The target is a winged helix-turn-helix transcriptional regulator from Candidatus Egerieicola.

Target sequence: MDPDSSVGAQVGRLQHLIWRRMEASASACGISGAQGQILLFILRNPTVYQKDLEKTFHLRPSTATGLLKRMEKNGLICRENCKEDARLKQLIPTQRGRELYSQVHQETERTEALLTKGISSEEMETFFRVITKMQQNLVSDCCKSNQPKSENEGG

Starting binder sequence: GDKEVRKEYLNMWFELIDLAREYIKSGGDPKLRKKVVKIFKKILGFLVKHPEKSGFDGAELYDFVERNVRDDKKLYKLLMKAYREWKAAQ

Here is the predicted structure of the unmutated complex.
Amino acid sequence: MDPDSSVGAQVGRLQHLIWRRMEASASACGISGAQGQILLFILRNPTVYQKDLEKTFHLRPSTATGLLKRMEKNGLICRENCKEDARLKQLIPTQRGRELYSQVHQETERTEALLTKGISSEEMETFFRVITKMQQNLVSDCCKSNQPKSENEGG
Amino acid sequence: GDKEVRKEYLNMWFELIDLAREYIKSGGDPKLRKKVVKIFKKILGFLVKHPEKSGFDGAELYDFVERNVRDDKKLYKLLMKAYREWKAAQ
């Protein structure tokens, strides 16, 4: 089997192409690809805390803190104390953050349109079903490795 | 033209996010729930009027509901009903 035709190789090449477009778009706005992705997440979700970013983007707390500090210095977000939990600071986009979101959003939308160009709704549904199953196969195998007795006996 | 259409869409999107934030903060105030449903439906109506300009098929609204509303049974039912009726009419 040609390793360049494997599922892993094909997915990796597609992911690289998508990332390159996102990085270029963010760079044109003077931010990193990571900052662009965080901005997209903050403006797509009504309530966002730093730990949500750590979980979503698999970031260490110190890495997330550094990224958010730079975004705050660049005027993209501000941090607001939560009255119910003083340790939780909600991430609020600034007007400049919303304007940059508009540019990144436009490129994200354009990229999605290009990715799906000439692909029917049925083909896209099949693609999503297949890729979800592949993800489940990997997650299921990881859980099987971590649960030695109950799965084997239940099985 | 295209820039104005996108700006109008994003203004409604930001309103949706802001209203949803206030709704969550309120613990589910029915008046705020109505406002969230109203702006969500307004965005869906906007996509009907401007299908050639959006570049996507409402996936952003679907993802919003699944990510942020799934655990609120009343709001989830209302938003998903509106989304599904809109999708079927496409």

All structures and binding outcomes described here are computational predictions, and none has been measured.

## Mutant 1

Relative to the starting design, which serves as the first template, R6F/R21E is predicted to make the interaction much weaker. Both changes lie in binder helix 1. In the template, Arg6 forms a salt bridge with target Glu109 and rests against Gln106, while Arg21 hydrogen bonds to the backbone of target Pro46 and lies against that residue and Ile92. The mutant cannot be placed reliably on the target, so its contacts are unknown and the loss cannot be assigned to either change.

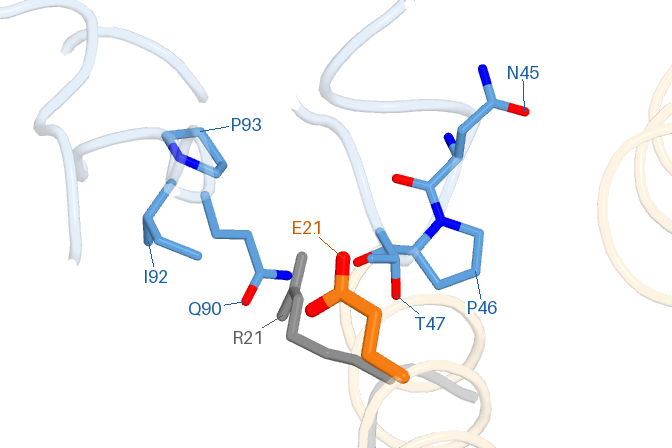
R21E superimposed on the template's pose near target Pro46, Gln90 and Ile92, with the old side chain gray, the new one orange and target residues blue. Dashes in these pictures mark polar contacts in a single prediction; a bond that most other predictions lack is treated as absent in the text.

## Mutant 2

With R6Q/R21I, the binder is predicted to hold the target far more loosely, and again no dependable binding mode emerges. Glutamine keeps position 6 polar but uncharged. Isoleucine at position 21 offers a nonpolar surface, yet lacks both the reach of arginine and its ability to donate a side-chain hydrogen bond to the backbone of target Pro46.

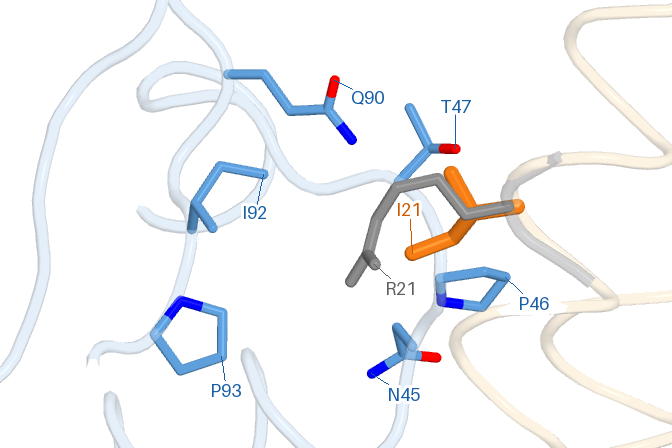
R21I superimposed on the template's pose near target Pro46, Gln90 and Ile92.

## Mutant 3

Adding V48S/G55R should make binding tighter. Position 48, in binder helix 2, makes no lasting contact with the target as either valine or serine. In helix 3, Gly55 only grazes target Glu109, whereas Arg55 forms a salt bridge with target Glu112. This pairing with an acidic helix face is the likelier source of the gain, even though binder Asp57 now sits near the similarly charged target Glu109. The mutant becomes the template.

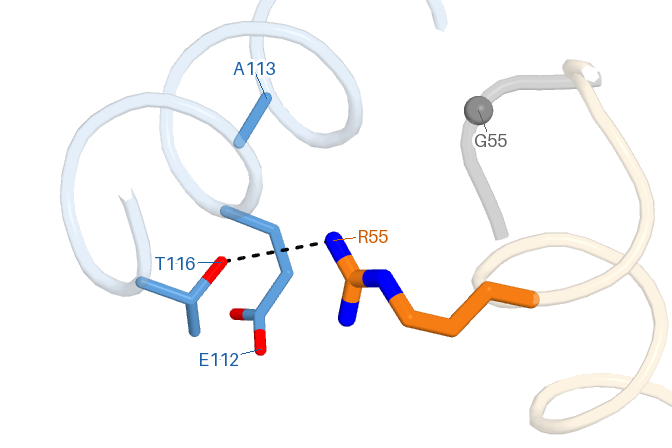
G55R near target Glu112, Ala113 and Thr116, with the earlier binder superimposed on the mutant's pose.

## Mutant 4

For D18E/R55L, predicted binding goes down. Binder Glu18 preserves the salt bridge that Asp18 makes with target Arg98 from helix 1. Leu55, however, gives up the bridge to target Glu112 and finds no other partner. A nonpolar side chain plausibly suits this acidic patch poorly, although the longer acid at position 18 may also contribute. The template is retained.

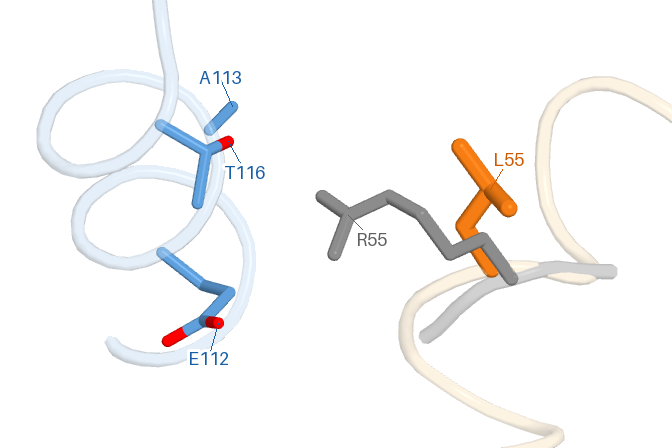
R55L near target Glu112, Ala113 and Thr116.

## Mutant 5

Substituting Y9D/R21Q yields a much weaker predicted binder, with no trustworthy placement on the target. In the template, Tyr9 of helix 1 lies against target His105, and aspartate has no ring to offer in its place. Glutamine at position 21 can still donate a hydrogen bond, but it is shorter than arginine and may not reach the backbone of target Pro46. Either change could be responsible.

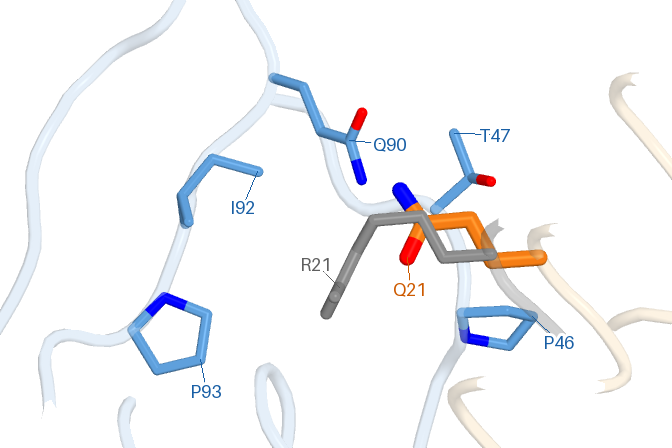
R21Q near target Pro46, Gln90 and Ile92.

## Mutant 6

The expected effect of F14L/E60S is to reduce binding. Phe14, in binder helix 1, nestles among target Leu43, Arg98 and Tyr101, whereas the smaller Leu14 only brushes the first two. In helix 3, Ser60 loses the salt bridge to target Arg44 and the hydrogen bond to target His105 that Glu60 provides. Binder Asp57 picks up a hydrogen bond to that histidine, but this apparently does not offset the losses.

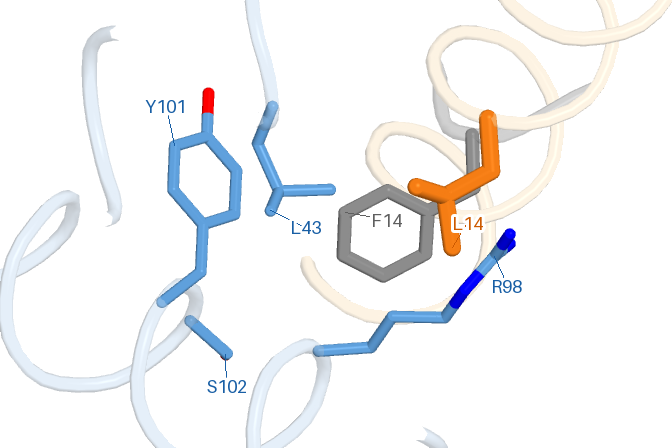
F14L near target Leu43, Arg98 and Tyr101.

## Mutant 7

Relative to the template, R6Q/F56Y makes the predicted interaction neither stronger nor weaker. Binder Gln6 trades contact with target Gln106 for a hydrogen bond to His105. In helix 3, Tyr56 keeps the packing of Phe56 against target His105, Thr108, Glu109 and Glu112, and adds a hydrogen bond to target Arg44. The template stays as it is. That Gln6 is tolerated here points toward position 21 as the cause of the loss in mutant 2.

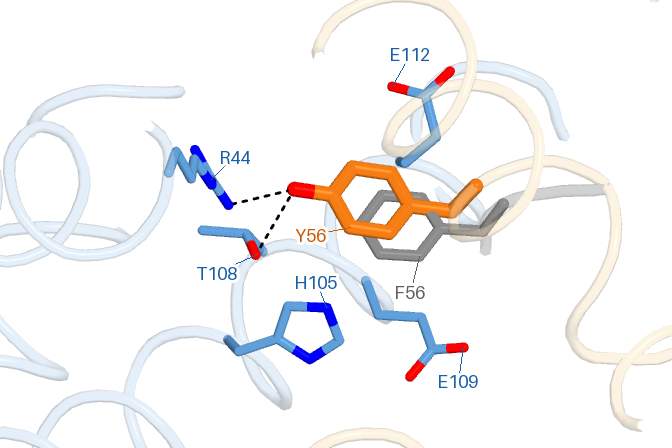
F56Y near target Arg44, His105, Thr108, Glu109 and Glu112.

## Mutant 8

With F14M/F56Q, the binder is predicted to grip the target far more loosely. Binder Met14 still meets target Leu43 and Tyr101 but no longer Arg98, and Gln56 retains only a glancing contact with target Glu112. Binder Arg21 also loses its packing against target Pro46, and binder Glu60 its hydrogen bond to target His105. Flexible side chains seem to be poor substitutes for the broad, rigid rings that cover these surfaces.

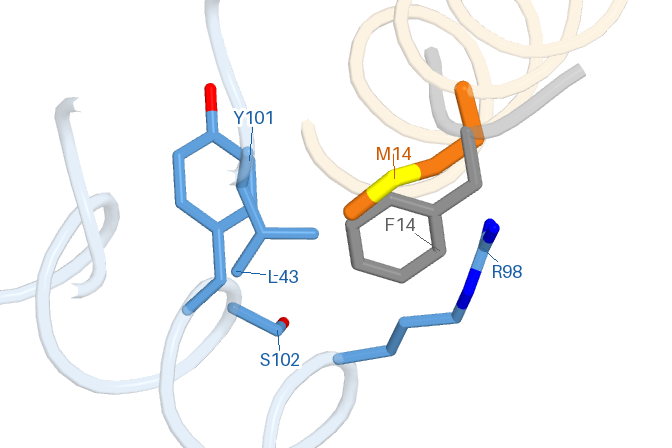
F14M near target Leu43, Arg98 and Tyr101.

## Mutant 9

Adding R55K/E60A should make little difference to binding. Binder Lys55 fails to keep the bridge to target Glu112, and Ala60 gives up the polar bonds to target Arg44 and His105. Binder Arg6 and Asp57 both gain hydrogen bonds to that histidine, which may compensate. Neither original salt bridge appears indispensable, and the tolerance of Ala60 suggests that Leu14 contributes to the loss in mutant 6. These changes are not carried forward.

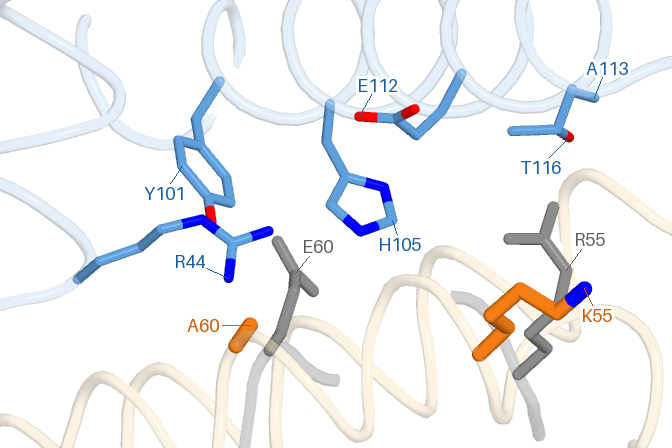
E60A and R55K near target Arg44, His105 and Glu112.

## Mutant 10

For I24F/F56Y, predicted binding stays about level. Phe24, in binder helix 1, rests on target Pro46 just as Ile24 does. Binder Tyr56 again preserves the ring's packing, and this time hydrogen bonds to target Arg44 and Thr108. The added bonds bring no evident benefit, perhaps because they merely replace bonds to water, and the template is kept.

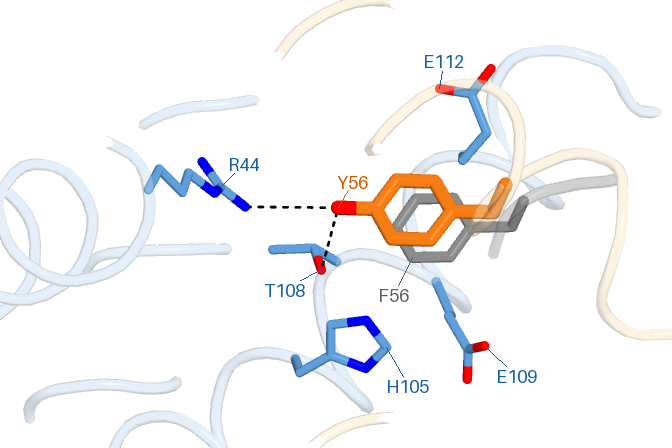
F56Y near target Arg44, His105, Thr108, Glu109 and Glu112.

## Mutant 11

Substituting L10N/D57F yields a stronger predicted binder. Leu10, in helix 1, sits against target Tyr101, Ser102 and His105, which Asn10 touches only lightly. In helix 3, Phe57 lies against target Glu109, where Asp57 placed a negative charge, and binder Lys53 now contacts that glutamate too. Exchanging repulsion for packing plausibly outweighs the reduced contact at position 10, though neither change is tested alone. This mutant becomes the template.

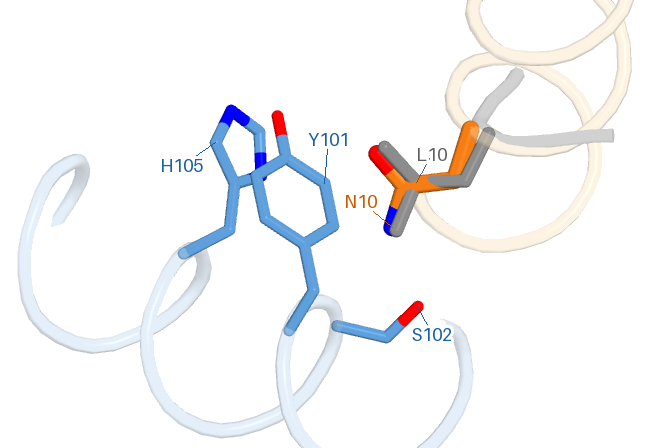
L10N near target Tyr101, Ser102 and His105.

## Mutant 12

The expected effect of F14L/F56K is to reduce binding. Binder Leu14 keeps contact with target Arg98 but loses Leu43 and Tyr101. Lys56 might seem suited to the nearby acids, yet it only leans against target Glu109, without a salt bridge, and leaves His105, Thr108 and Glu112. Binder Arg55 also loses its bridge to target Glu112. As in mutant 8, the two rings seem hard to replace.

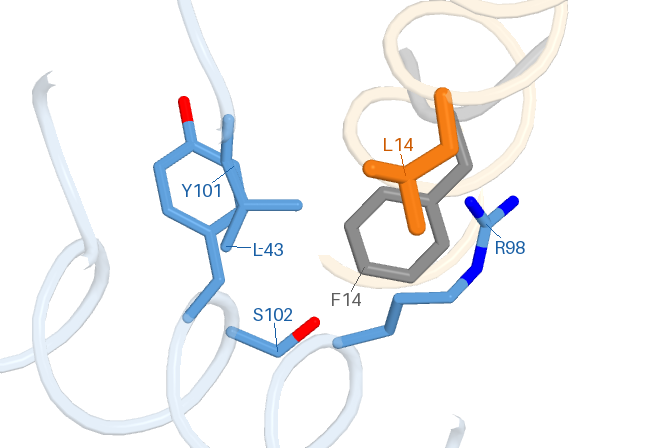
F14L near target Leu43, Arg98 and Tyr101.

## Mutant 13

Relative to the template, Y9E/A20E is predicted to make the interaction much weaker. Binder Glu9 abandons the contact of Tyr9 with target His105 and brings a negative charge near target Glu109. Further along helix 1, Glu20 still touches target Pro46, as Ala20 does, but sets a charged group beside a nonpolar ring. Both changes could be costly, and the first echoes the aspartate of mutant 5.

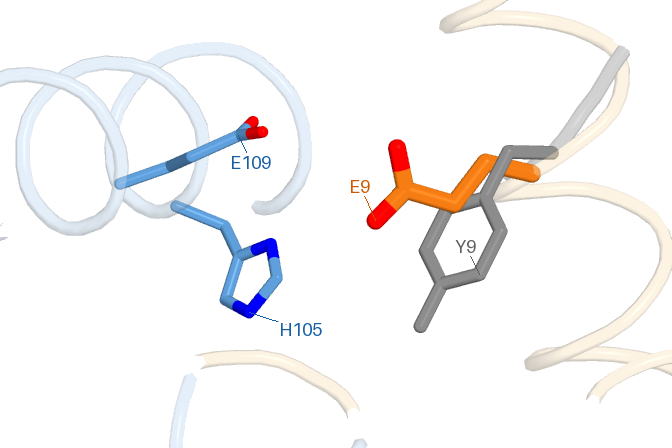
Y9E near target His105 and Glu109.

## Mutant 14

With N10R/I17A, the binder is predicted to hold the target far more loosely. Binder Arg10 gains packing and a hydrogen bond with target Ser102. In helix 1, however, Ile17 lies against target Leu43 and Arg44, while Ala17 only skims Leu43 and Pro46. Binder Arg55 also loses its bonds to target Glu112 and Thr116. A gap at position 17 is a plausible cause, although the bulkier Arg10 may also shift the helix.

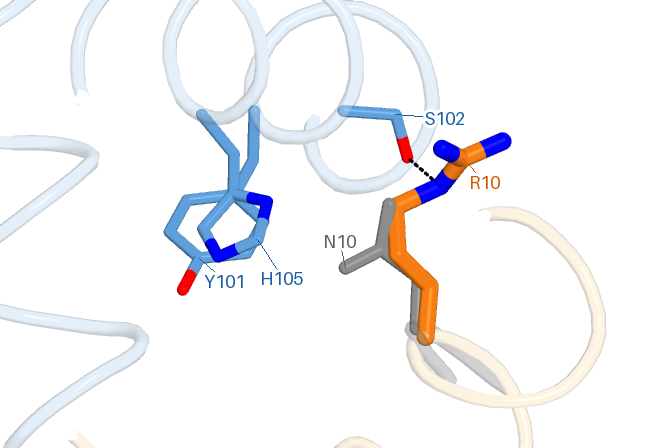
N10R near target Tyr101, Ser102 and His105.

## Mutant 15

Adding R6Q/E60D should make binding much weaker. Binder Gln6 loses the salt bridge to target Glu109, but stays against Gln106 and hydrogen bonds to His105. Binder Asp60 keeps its polar bonds to target Arg44 and His105, losing only its packing against the histidine. Binder Arg67 and Asn68 release the backbone of target Arg44. These differences do not readily explain so large a loss, since Gln6 and even Ala60 are tolerated on the previous template.

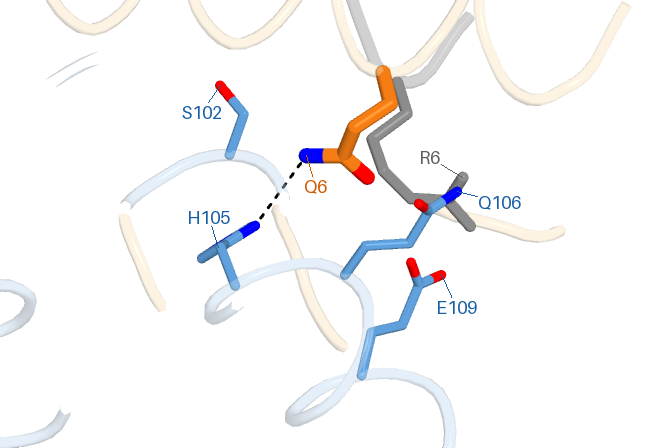
R6Q near target His105, Gln106 and Glu109.

## Mutant 16

For I17M/Y62L, predicted binding goes up. Binder Met17 retains the contacts of Ile17 with target Leu43 and Arg44 and extends to Asn45 and Pro46. Binder Trp13 regains contact with target Arg44, and binder Asn68 moves its hydrogen bond to target Asn45. Position 62, in helix 3, stays clear of the target before and after. The long, flexible methionine probably fits the loop better, though an indirect effect of Leu62 remains possible. The mutant becomes the template.

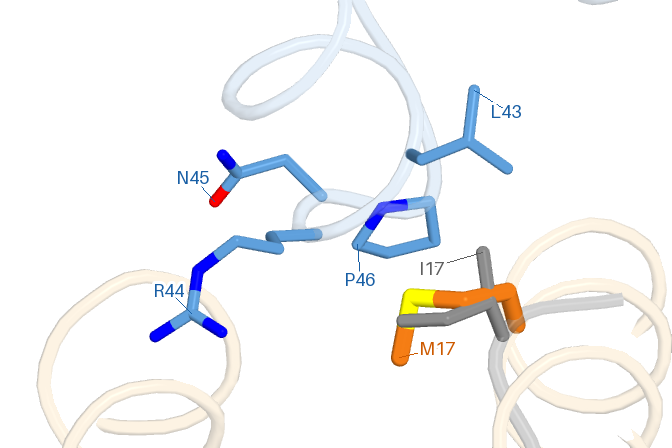
I17M near target Leu43, Arg44, Asn45 and Pro46.

## Mutant 17

Substituting Y9S/R55K yields a much weaker predicted binder. Binder Ser9 no longer reaches target His105, and Lys55 again fails to hold target Glu112. Because Lys55 is tolerated in mutant 9, albeit in another background, the missing tyrosine is the likelier cause. Serine is uncharged, which suggests that the lost ring, and not repulsion alone, also matters for Asp9 and Glu9.

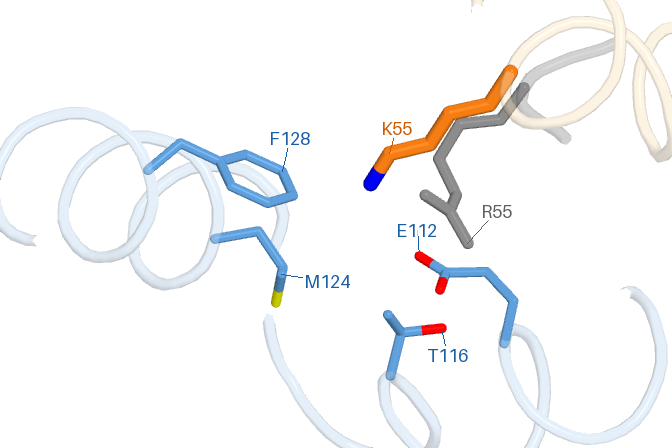
R55K near target Glu112, Thr116, Met124 and Phe128.

## Mutant 18

The expected effect of R21W/K25Y is to reduce binding sharply. In the template, Arg21 bonds to the backbone of target Pro46 and lies against that residue, Gln90 and Ile92, whereas Lys25, a turn further along helix 1, only grazes target Glu84. The mutant has no reliable binding mode. Like the other replacements at position 21, tryptophan probably cannot reproduce arginine's slender reach and terminal hydrogen bond donors.

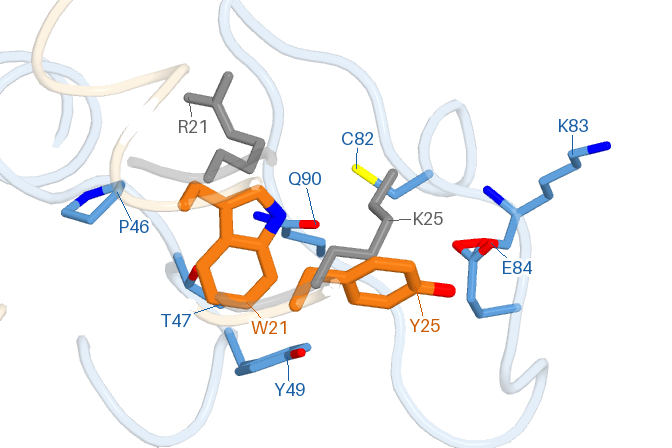
R21W and K25Y superimposed on the template's pose near target Pro46, Glu84 and Gln90.

## What the target favors

The best design overall is mutant 16, which carries L10N/I17M/V48S/G55R/D57F/Y62L. It is predicted to bind far better than the starting design, and its interface is modelled with confidence.

Final binder sequence: GDKEVRKEYNNMWFELMDLAREYIKSGGDPKLRKKVVKIFKKILGFLSKHPEKSRFFGAELLDFVERNVRDDKKLYKLLMKAYREWKAAQ

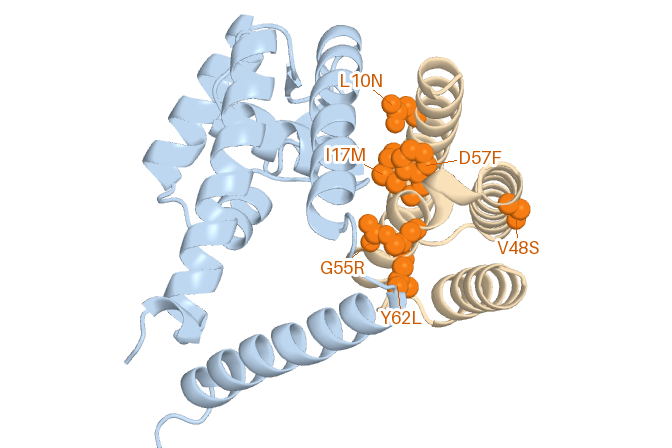
The final complex, with the target pale blue, the binder pale orange and side chains that differ from the start shown as orange spheres.

Because changes are made in pairs, the preferences at individual positions are inferences. Around target residues Leu43 to Pro46, the predictions favor arginine at binder position 21, despite the nearby target Arg98, and a long nonpolar side chain such as methionine at position 17. Binder Trp13 and Asp18, bonded to the backbone of target Leu43 and to target Arg98 respectively, flank this site, although neither is shown to be essential.

Along the target helix spanning Arg98 to Glu112, the predictions favor aromatic rings on the binder: Tyr9 against His105, Phe14 against Arg98 and Tyr101, phenylalanine or tyrosine at position 56, and Phe57 against Glu109. Binder Arg55 suits target Glu112, and binder Asn10 hydrogen bonds to target Ser102 in the final model. Arg6 and Glu60 of the binder are best retained, since their replacements give mixed results and never a predicted gain.

The predictions disfavor replacing binder Arg21, removing the rings at positions 9, 14 and 56, shrinking position 17, and adding acidic side chains near target Glu109. Extra hydrogen bonds alone bring no clear predicted gain, and the favored designs combine close packing with charges that complement the target.